# Fitting a nanobody to a charged and oily face of DivIVA

How does a binder cover hydrophobic side chains when charged ones stand right beside them? Burying a nonpolar surface is favorable, but stripping water from a charge is costly unless a partner takes its place. The cell division protein DivIVA from unclassified Candidatus Rokubacteria poses this problem at a largely helical site, where leucine, isoleucine and methionine lie among arginines and glutamates.

The target sequence, possibly a single domain: MADRYFNPADVEALIPELTAVMERIRDARRDVMAVEERMKTEQQRITMAGGAAFDRDAWRADQERRERLIERMRTGLEAITRLGGVTKDLDLGLVDFPHMREGREVNLCWKFGEKAIGYWHGLDEGYAGRKPL

The starting nanobody: EVQLVESGGGLVQPGGSLTLSCAASGFEFSLSIMAWYRQAPGKKRELVAFINLDGRTKYMDSVKGRFTISRDNAKNSVYLQMNSLRAEDTAVYYCAAKDLNFMSDSWGQGTLVTVSS

Structure prediction before any mutation:
């Protein structure tokens, strides 16, 4: 069983904070992807050149930036967990909250950008299976 | 390349115990949700337990109090301690990962658990 069950009003009160935290997570993730793409491109360039012109300091700086950005993501994801949410999808910005509906455990489903809690789904379902409250 | 390698399955008598392990590589394990699923012959694959990146867990009702999922981020590993095993726990157990950085789902090849007298 979940540690806590949420009613729609409980989660709606969290939406401003959920939105701010999710925005920061998604921004950090975008930056991680950019750094990873830059590092991938540099690796291919170095391989094609037989190792010539490898800049070890630049590579190390990218690795350190990647690690800092991943830590920002982790901190934000842990903040959502402390609010009682379970992050399901960072592309859509999905967070589920445990909810008791007609005697059974389900999830209230919040998507980044939604200003109210209007949907639920079963524990074995996801966004595509969500149903209006 | 993402790899999830399960181990620890085997034959055990009813009431016995097993520990399943899953070693993960090829993704940022600390940004993942990890899970164990199982599939008995002729049945659909079902979630057994999952563990969030901060250690919070959820279990299916039939295993609550008997199974414990845990993770060790330093070893990139997830575990399932199975106690008080019953015949109906017989299944292939799969380790699964949702990598929140790349939003990808990965599965191991499975480890067989047989609970029989």
């Amino acid at each position: 069983m979940a540690d806590r069950y949420f009613n729609p009003a409980d989660v709606e009160a969290l939406i401003p904070e959920l939105t701010a935290v999710m925005e920061r997570i998604r921004d950090a993730r975008r930056d991680v992807m950019a750094v990873e793409e830059r590092m991938k491109t540099e690796q291919q360039r170095i391989t094609m050149a037989g190792g010539a012109a490898f800049d070890r300091d630049a590579w190390r700086a990218d690795q350190e930036r990647r690690e800092r950005l991943i830590e920002r993501m982790r901190t934000g994801l842990e903040a959502i967990t402390r609010l009682g949410g379970v992050t399901k999808d960072l592309d859509l910005g999905l967070v589920d909250f445990p909810h008791m509906r007609e005697g059974r455990e389900v999830n209230l489903c919040w998507k980044f950008g939604e200003k109210a809690i209007g949907y639920w789904h079963g524990l074995d379902e996801g966004y595509a299976g969500r149903k209006p409250l | 390349e993402v790899q999830l390698v399960e181990s620890g399955g085997g034959l055990v008598q009813p009431g016995g115990s097993l520990t399943l392990s899953c070693a993960a590589s090829g993704f940022e394990f600390s940004l993942s949700i990890m899970a164990w699923y199982r599939q008995a012959p002729g049945k659909k694959r079902e979630l057994v337990a999952f563990i969030n990146l901060d250690g919070r867990t959820k279990y299916m009702d039939s295993v609550k109090g008997r199974f414990t999922i845990s993770r060790d981020n330093a070893k990139n590993s997830v575990y399932l301690q199975m106690n008080s095993l019953r015949a109906e726990d017989t299944a292939v157990y799969y380790c699964a990962a949702k990598d929140l950085n790349f939003m990808s789902d990965s599965w191991g090849q499975g480890t067989l658990v047989t609970v029989s007298s």

All structures and binding outcomes here are computed by a model, and none is measured. Numbering runs sequentially along each chain and follows no antibody scheme. Mutations are always in the binder, whose three binding loops are CDR1, CDR2 and CDR3. Each design is built on the best so far, called the working design, and compared with it.

## 1. D54T + K58R

In the binder's CDR2, Asp54 rests on target Thr81, while Lys58 forms a salt bridge with target Glu105 and touches Leu123. Predicted binding is stronger with the two mutations, and both enter the working design. Thr54 lies against target Glu78 and Thr81. Arg58 keeps the lysine's partners, reaches target Pro98 and hydrogen-bonds to Asn107. Removing a negative charge near Glu78 may help, as may arginine's reach, but the effects cannot be separated.

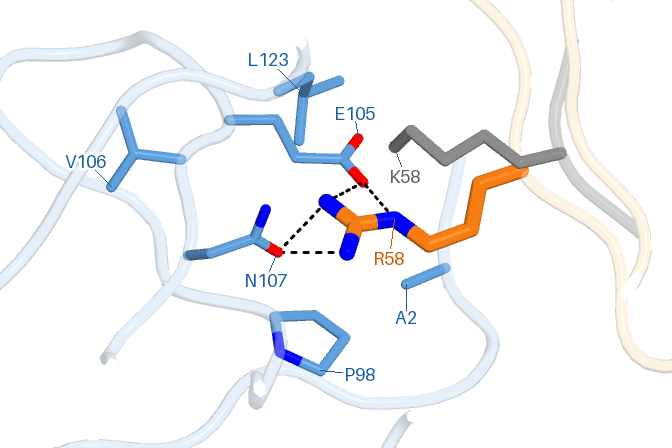
K58R is shown near target Pro98, Glu105, Asn107 and Leu123, with the old side chain gray, the new one orange and target residues blue. The close-ups each come from a single predicted structure, whose polar contacts are dashed; the text goes by what most predictions agree on, which may be fewer bonds.

## 2. S30T + R58K

Binder Ser30 hydrogen-bonds to target Arg74, and Arg58 holds the contacts just described. This design is inferior by the score and is set aside. Thr30 only grazes target Ile70 and Arg74, and Lys58 retains just the salt bridge. Either loss could be responsible.

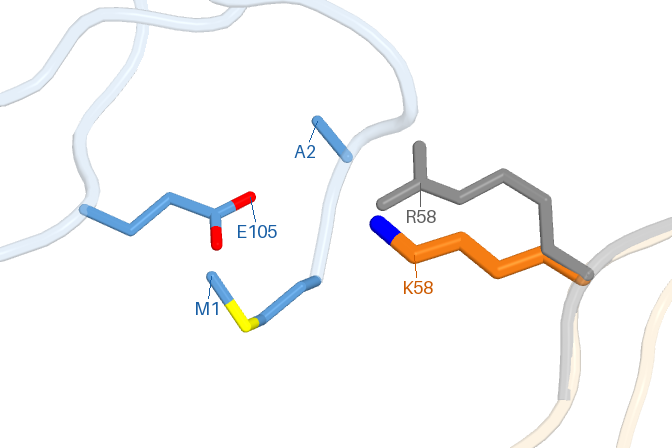
R58K appears near target Glu105, with the old binder laid onto the new pose.

## 3. I33Y

Ile33, in CDR1, leans on target Lys88. With tyrosine here the nanobody is more likely to bind, by the model, so the mutation stays. Tyr33 rests on target Thr87 and hydrogen-bonds to its backbone. Isoleucine's side chain cannot make such a bond, which plausibly outweighs the contacts that binder Phe50 and Arg58 give up.

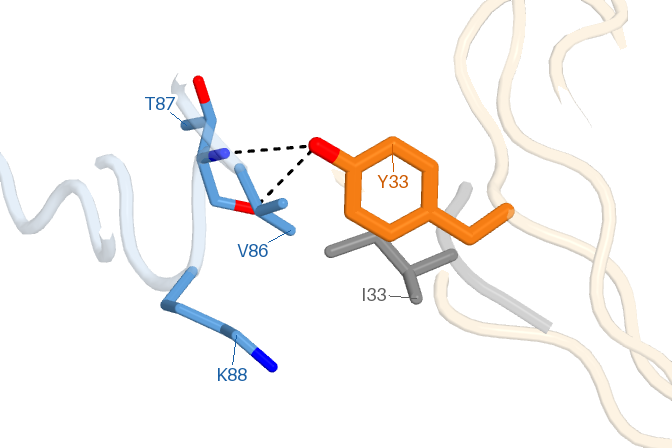
I33Y is shown beside target Val86, Thr87 and Lys88.

## 4. L53W + R56Q

Two CDR2 residues meet one target helix, Leu53 at Leu77 and Arg56 at Thr81. Replacing both makes predicted binding far weaker, and neither mutation is kept. Trp53 still touches target Leu77, while Gln56 hardly reaches Thr81. The indole may be too bulky, or the glutamine too short.

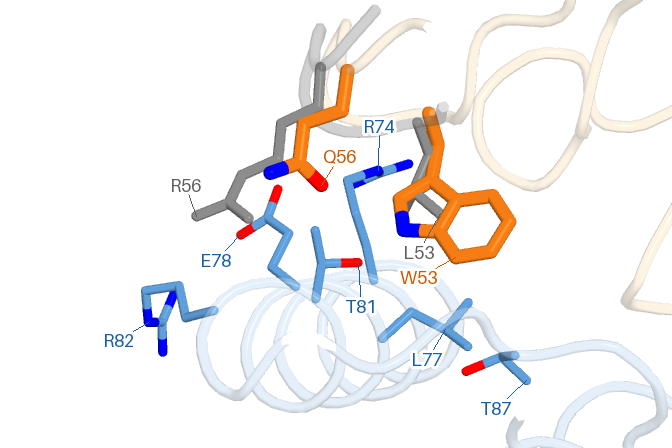
L53W + R56Q is shown with target Leu77, Thr81 and their neighbors.

## 5. Y33V + R56S

Binder Tyr33 bonds to the backbone of target Thr87, and binder Arg56 lies against target Thr81. By the score this pair is inferior, so the working design stands. Both smaller side chains merely brush their partners, and binder Glu28 loses a salt bridge with target Arg66. Lost reach is a likely cause.

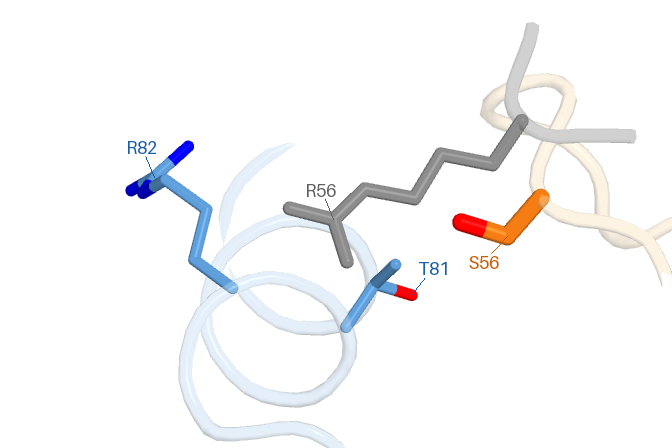
R56S is drawn with target Thr81 and Arg82.

## 6. S30G

In the working design as now modelled, binder Ser30 only skims target Ile70 and Arg74. Predicted binding is about the same with glycine, and serine is retained. Gly30 remains in faint contact with Arg74, suggesting that the serine hydroxyl contributes little.

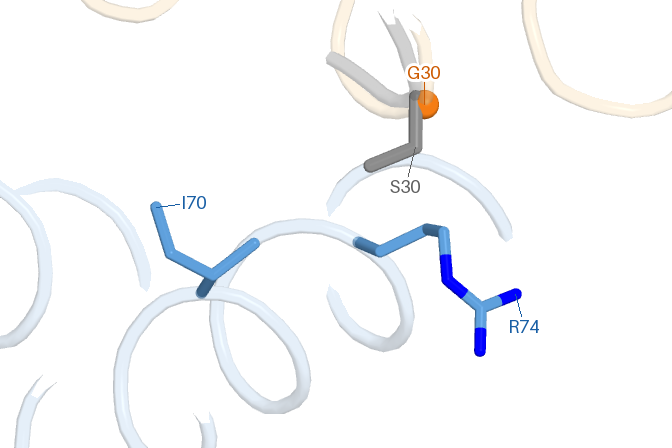
S30G is shown next to target Ile70 and Arg74.

## 7. R58F + N101E

Binder Arg58 pairs with target Glu105, and Asn101 in CDR3 makes a backbone hydrogen bond to target Arg29. The result is superior by the score and becomes the working design. Phe58 scarcely meets target Met1. Glu101 keeps the backbone bond but sits near the like charge of target Glu36, while binder Phe102 gains contact with target Met33. With a salt bridge gone and a repulsion added, the contacts do not readily explain the gain.

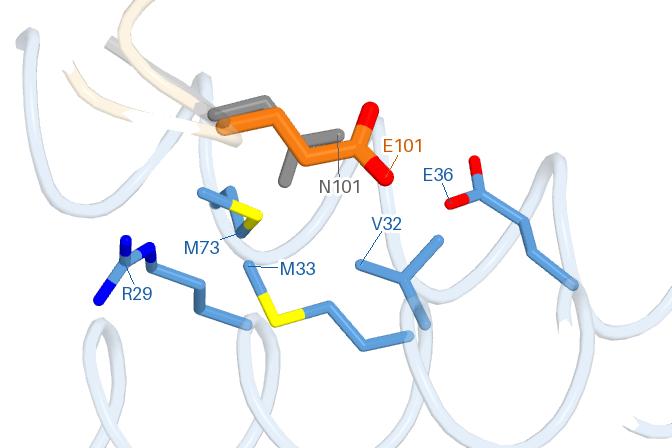
N101E is shown among target Arg29, Met33 and Glu36.

## 8. E28G

Glu28, in CDR1, forms a salt bridge with target Arg66 and rests on Ile70. Without its side chain the nanobody is far less likely to bind, by the model, and glutamate stays. Gly28 has no stable contact with the target. This single mutation points to Glu28 as an anchor, although glycine may also loosen the loop.

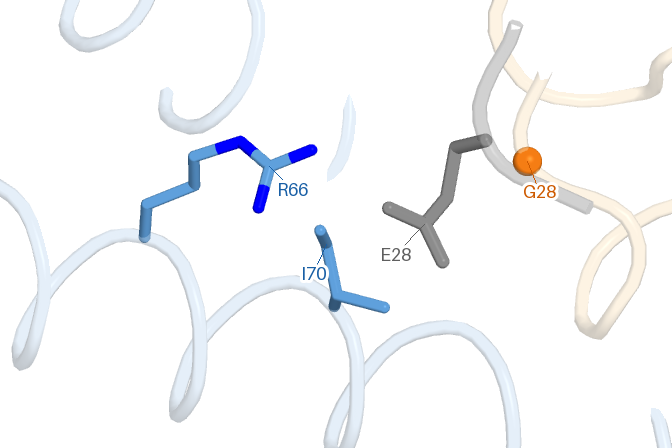
E28G is drawn opposite target Arg66 and Ile70.

## 9. S30Q + F58W

Binder Ser30 now makes a backbone hydrogen bond to target Arg74, and binder Phe58 grazes target Met1. Enlarging both gives much weaker predicted binding, and the pair is dropped. The model cannot place this nanobody with confidence, so there are no reliable contacts to explain why.

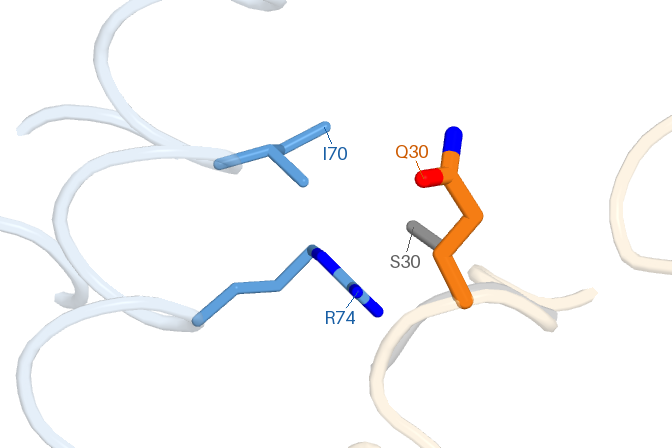
S30Q appears near target Ile70 and Arg74, with the variant laid onto the earlier design's pose.

## 10. R56L + E101Y

Binder Arg56 touches target Thr81, while Glu101 bonds through its backbone to target Arg29, close to Glu36. The design is far inferior by the score and is discarded. Tyr101 keeps that bond, spreads over target Arg29, Val32, Met33 and Met73, and hydrogen-bonds to Glu36. However, Leu56 nearly loses Thr81, and binder Phe102 leaves Met33. The tyrosine may crowd its neighbor, or Arg56 may be missed. A well-connected residue does not guarantee a better interface.

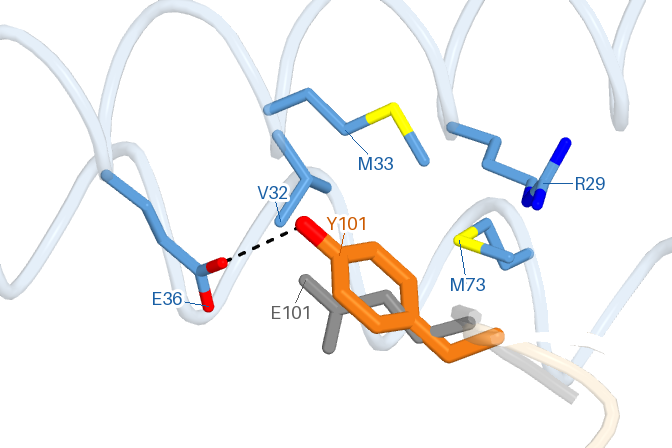
E101Y is shown with target Arg29, Val32, Met33, Glu36 and Met73.

## 11. E101L

Binder Glu101, still bonded to target Arg29 and near Glu36, now changes alone. Predicted binding is stronger, and leucine joins the working design. Leu101 preserves the backbone bond and settles against target Val32 and Met73. The likely benefit is twofold: repulsion between carboxylates disappears, and a nonpolar side chain covers a nonpolar patch.

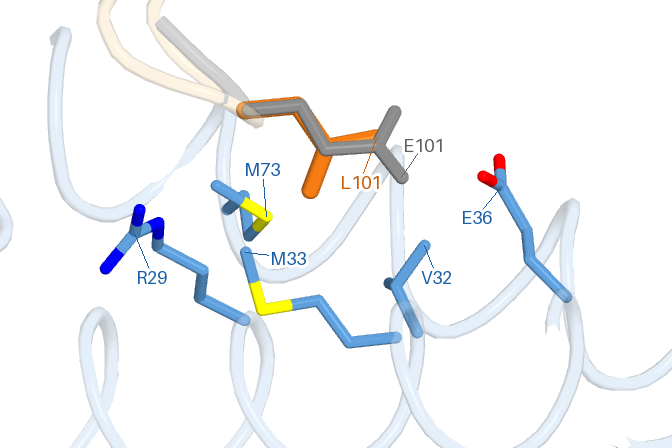
E101L is drawn amid target Arg29, Val32, Glu36 and Met73.

## 12. L31Y + L53M

Binder Leu31 nestles among target Ile70, Met73 and Arg74, and binder Leu53 covers target Arg74 and Leu77. By the model, this design is much less likely to bind, so both leucines remain. The pose shifts: Tyr31 moves along the helix to hydrogen-bond with target Glu78, Met53 makes only glancing contact, and binder Glu28 trades target Arg66 for Arg74. The ring may not fit where leucine sits, though Met53 could share the blame.

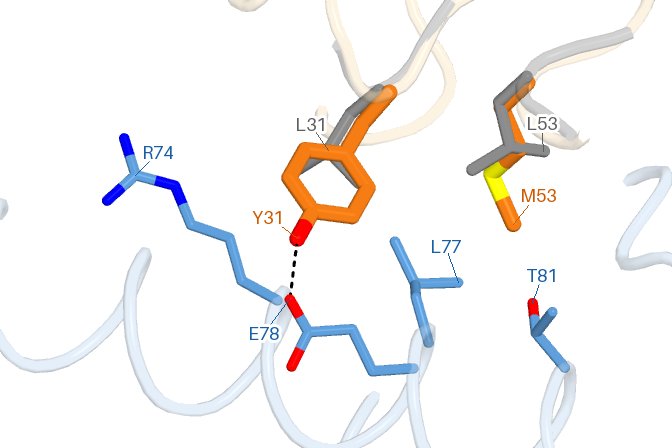
L31Y + L53M appears near target Arg74, Leu77, Glu78 and Thr81, with the old binder laid onto the new pose.

## 13. Y33W + F102M

Binder Tyr33 bonds to the target backbone at Thr87, and Phe102 in CDR3 lies over target Met33 and Glu36. Weaker predicted binding leaves the working design unchanged. Trp33 touches target Val86 without the hydrogen bond, and Met102 keeps only Met33. Losing either the hydroxyl or the broad phenyl ring could account for this.

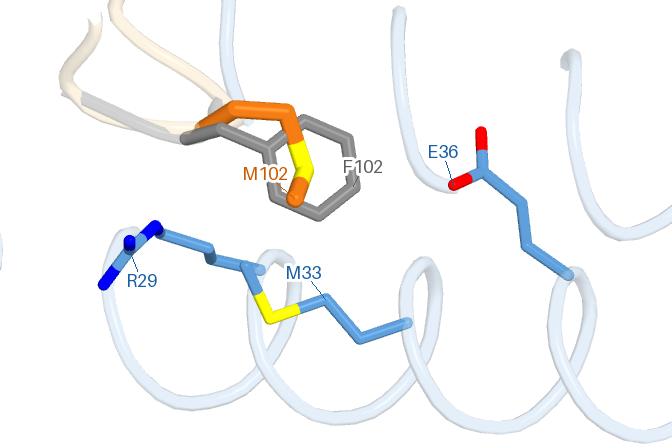
F102M is shown beside target Arg29, Met33 and Glu36.

## 14. L31F

Binder Leu31, against target Ile70, Met73 and Arg74, is mutated by itself. Phenylalanine proves far inferior by the score and is not adopted. It touches the same residues, but binder Glu28 loses target Arg66 and Ile70, and binder Ser30 loses its backbone bond to Arg74. The larger ring seems to be accommodated at the expense of its CDR1 neighbors.

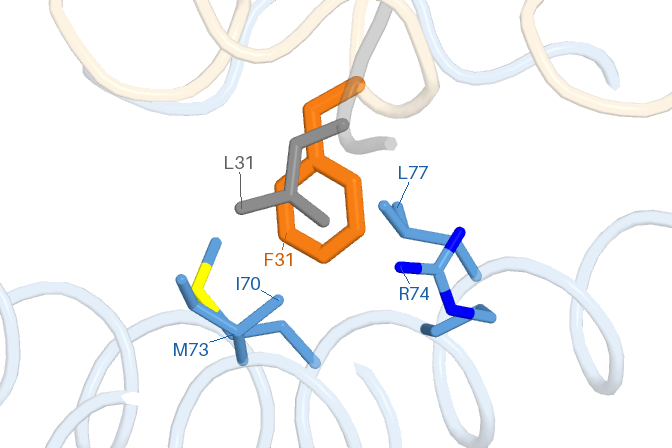
L31F is drawn with target Ile70, Met73, Arg74 and Leu77.

## 15. Y33V

Binder Tyr33, hydrogen-bonded to the backbone of target Thr87, becomes valine, this time with Arg56 intact. The nanobody is less likely to bind, by the model, and tyrosine stays. Val33 finds no lasting contact, supporting the idea that this position needs both length and a polar tip.

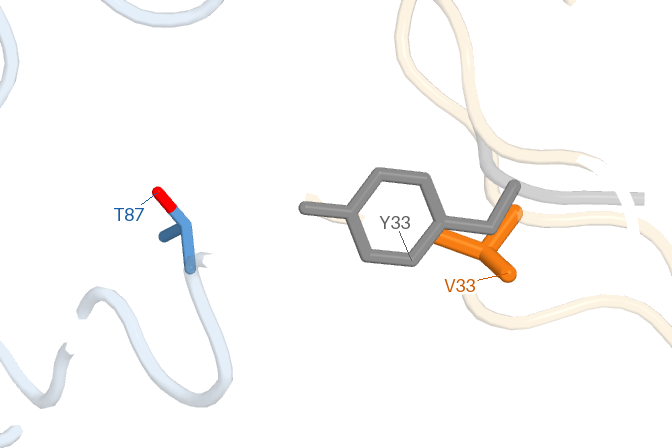
Y33V is shown opposite target Thr87.

## 16. N52D

Asn52, in CDR2, just brushes target Thr81. The score is essentially level with aspartate, and the working design keeps asparagine. Asp52 makes the same light contact, so the position is probably too peripheral for its charge to matter much.

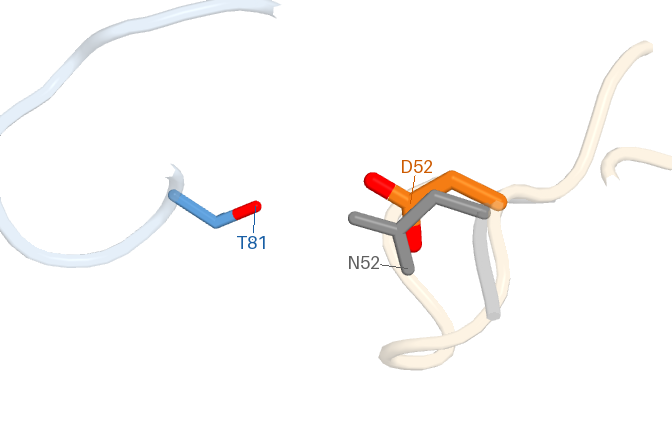
N52D is drawn near target Thr81.

## 17. S30D + L31Y

Binder Ser30 touches target Arg74 and makes a backbone bond to it, while Leu31 sits on target Ile70, Met73 and Arg74. Predicted binding is far weaker, and neither mutation is carried forward. Asp30 has no steady partner, despite arginine's opposite charge. Tyr31 again bonds to target Glu78 in a shifted pose, with binder Glu28 switching to Arg74. The recurring shift implicates tyrosine, although it is never tested alone.

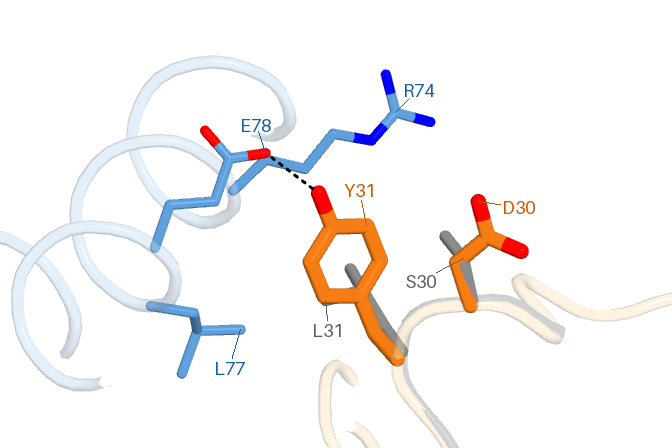
S30D + L31Y appears near target Arg74, Leu77 and Glu78, with the old binder laid onto the new pose.

## 18. L101I

Binder Leu101 covers target Val32 and Met73 and bonds through its backbone to Arg29. With isoleucine the nanobody is about as likely to bind, by the model, and leucine is retained. Ile101 reproduces these contacts, so the patch appears to accept either branching pattern.

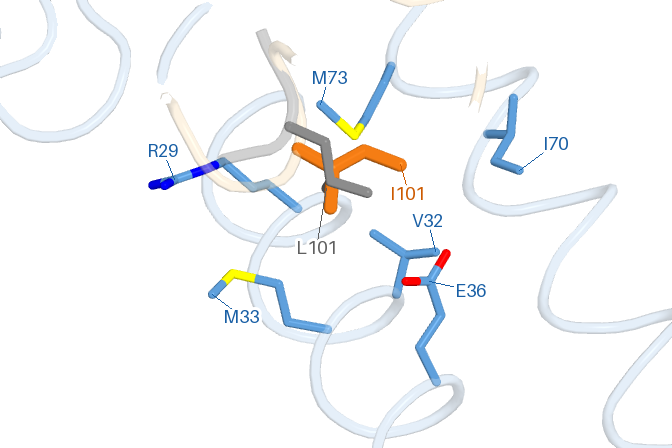
L101I is shown among target Arg29, Val32 and Met73.

## What the target asks of a binder

The best design overall is design 11, which carries I33Y + D54T + K58F + N101L relative to the start. Its predicted binding is far stronger than the starting nanobody's, and its interface is modelled with confidence.

Its sequence: EVQLVESGGGLVQPGGSLTLSCAASGFEFSLSYMAWYRQAPGKKRELVAFINLTGRTFYMDSVKGRFTISRDNAKNSVYLQMNSLRAEDTAVYYCAAKDLLFMSDSWGQGTLVTVSS

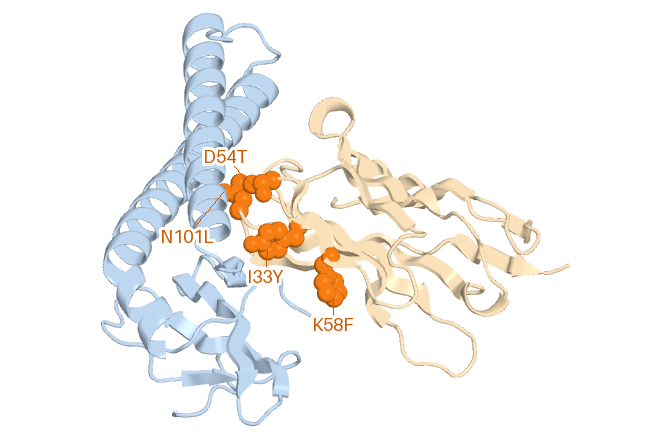
The whole final complex is shown with the target pale blue, the binder pale orange and the side chains that differ from the start as orange spheres.

The predictions are most demanding in CDR1. They favor glutamate at binder position 28 to pair with target Arg66, leucine at 31 against target Ile70, Met73 and Arg74, and tyrosine at 33 to reach the backbone of target Thr87. Single mutations support each choice. At binder position 30, a small residue, serine or glycine, suffices.

In CDR3, they favor leucine or isoleucine at 101, covering target Val32 and Met73 while the backbone bonds to Arg29. Binder Phe102 extends the contact over target Met33 and Glu36. Binder Met103, never varied, rests on target Asp89, Leu90 and Asp91.

In CDR2, the favored design sets Leu53 on target Arg74 and Leu77, Thr54 on target Glu78, and Arg56 on target Thr81. These preferences are less certain because they come from paired mutations. A salt bridge from binder position 58 appears dispensable.

The predictions argue against aromatic rings at binder position 31, against stripping the side chain from 28 or shortening it at 33, and against a negative charge at 101 where an aliphatic residue can go. Overall, they favor moderately sized nonpolar side chains on the helices, flanked by polar groups long enough to reach specific partners.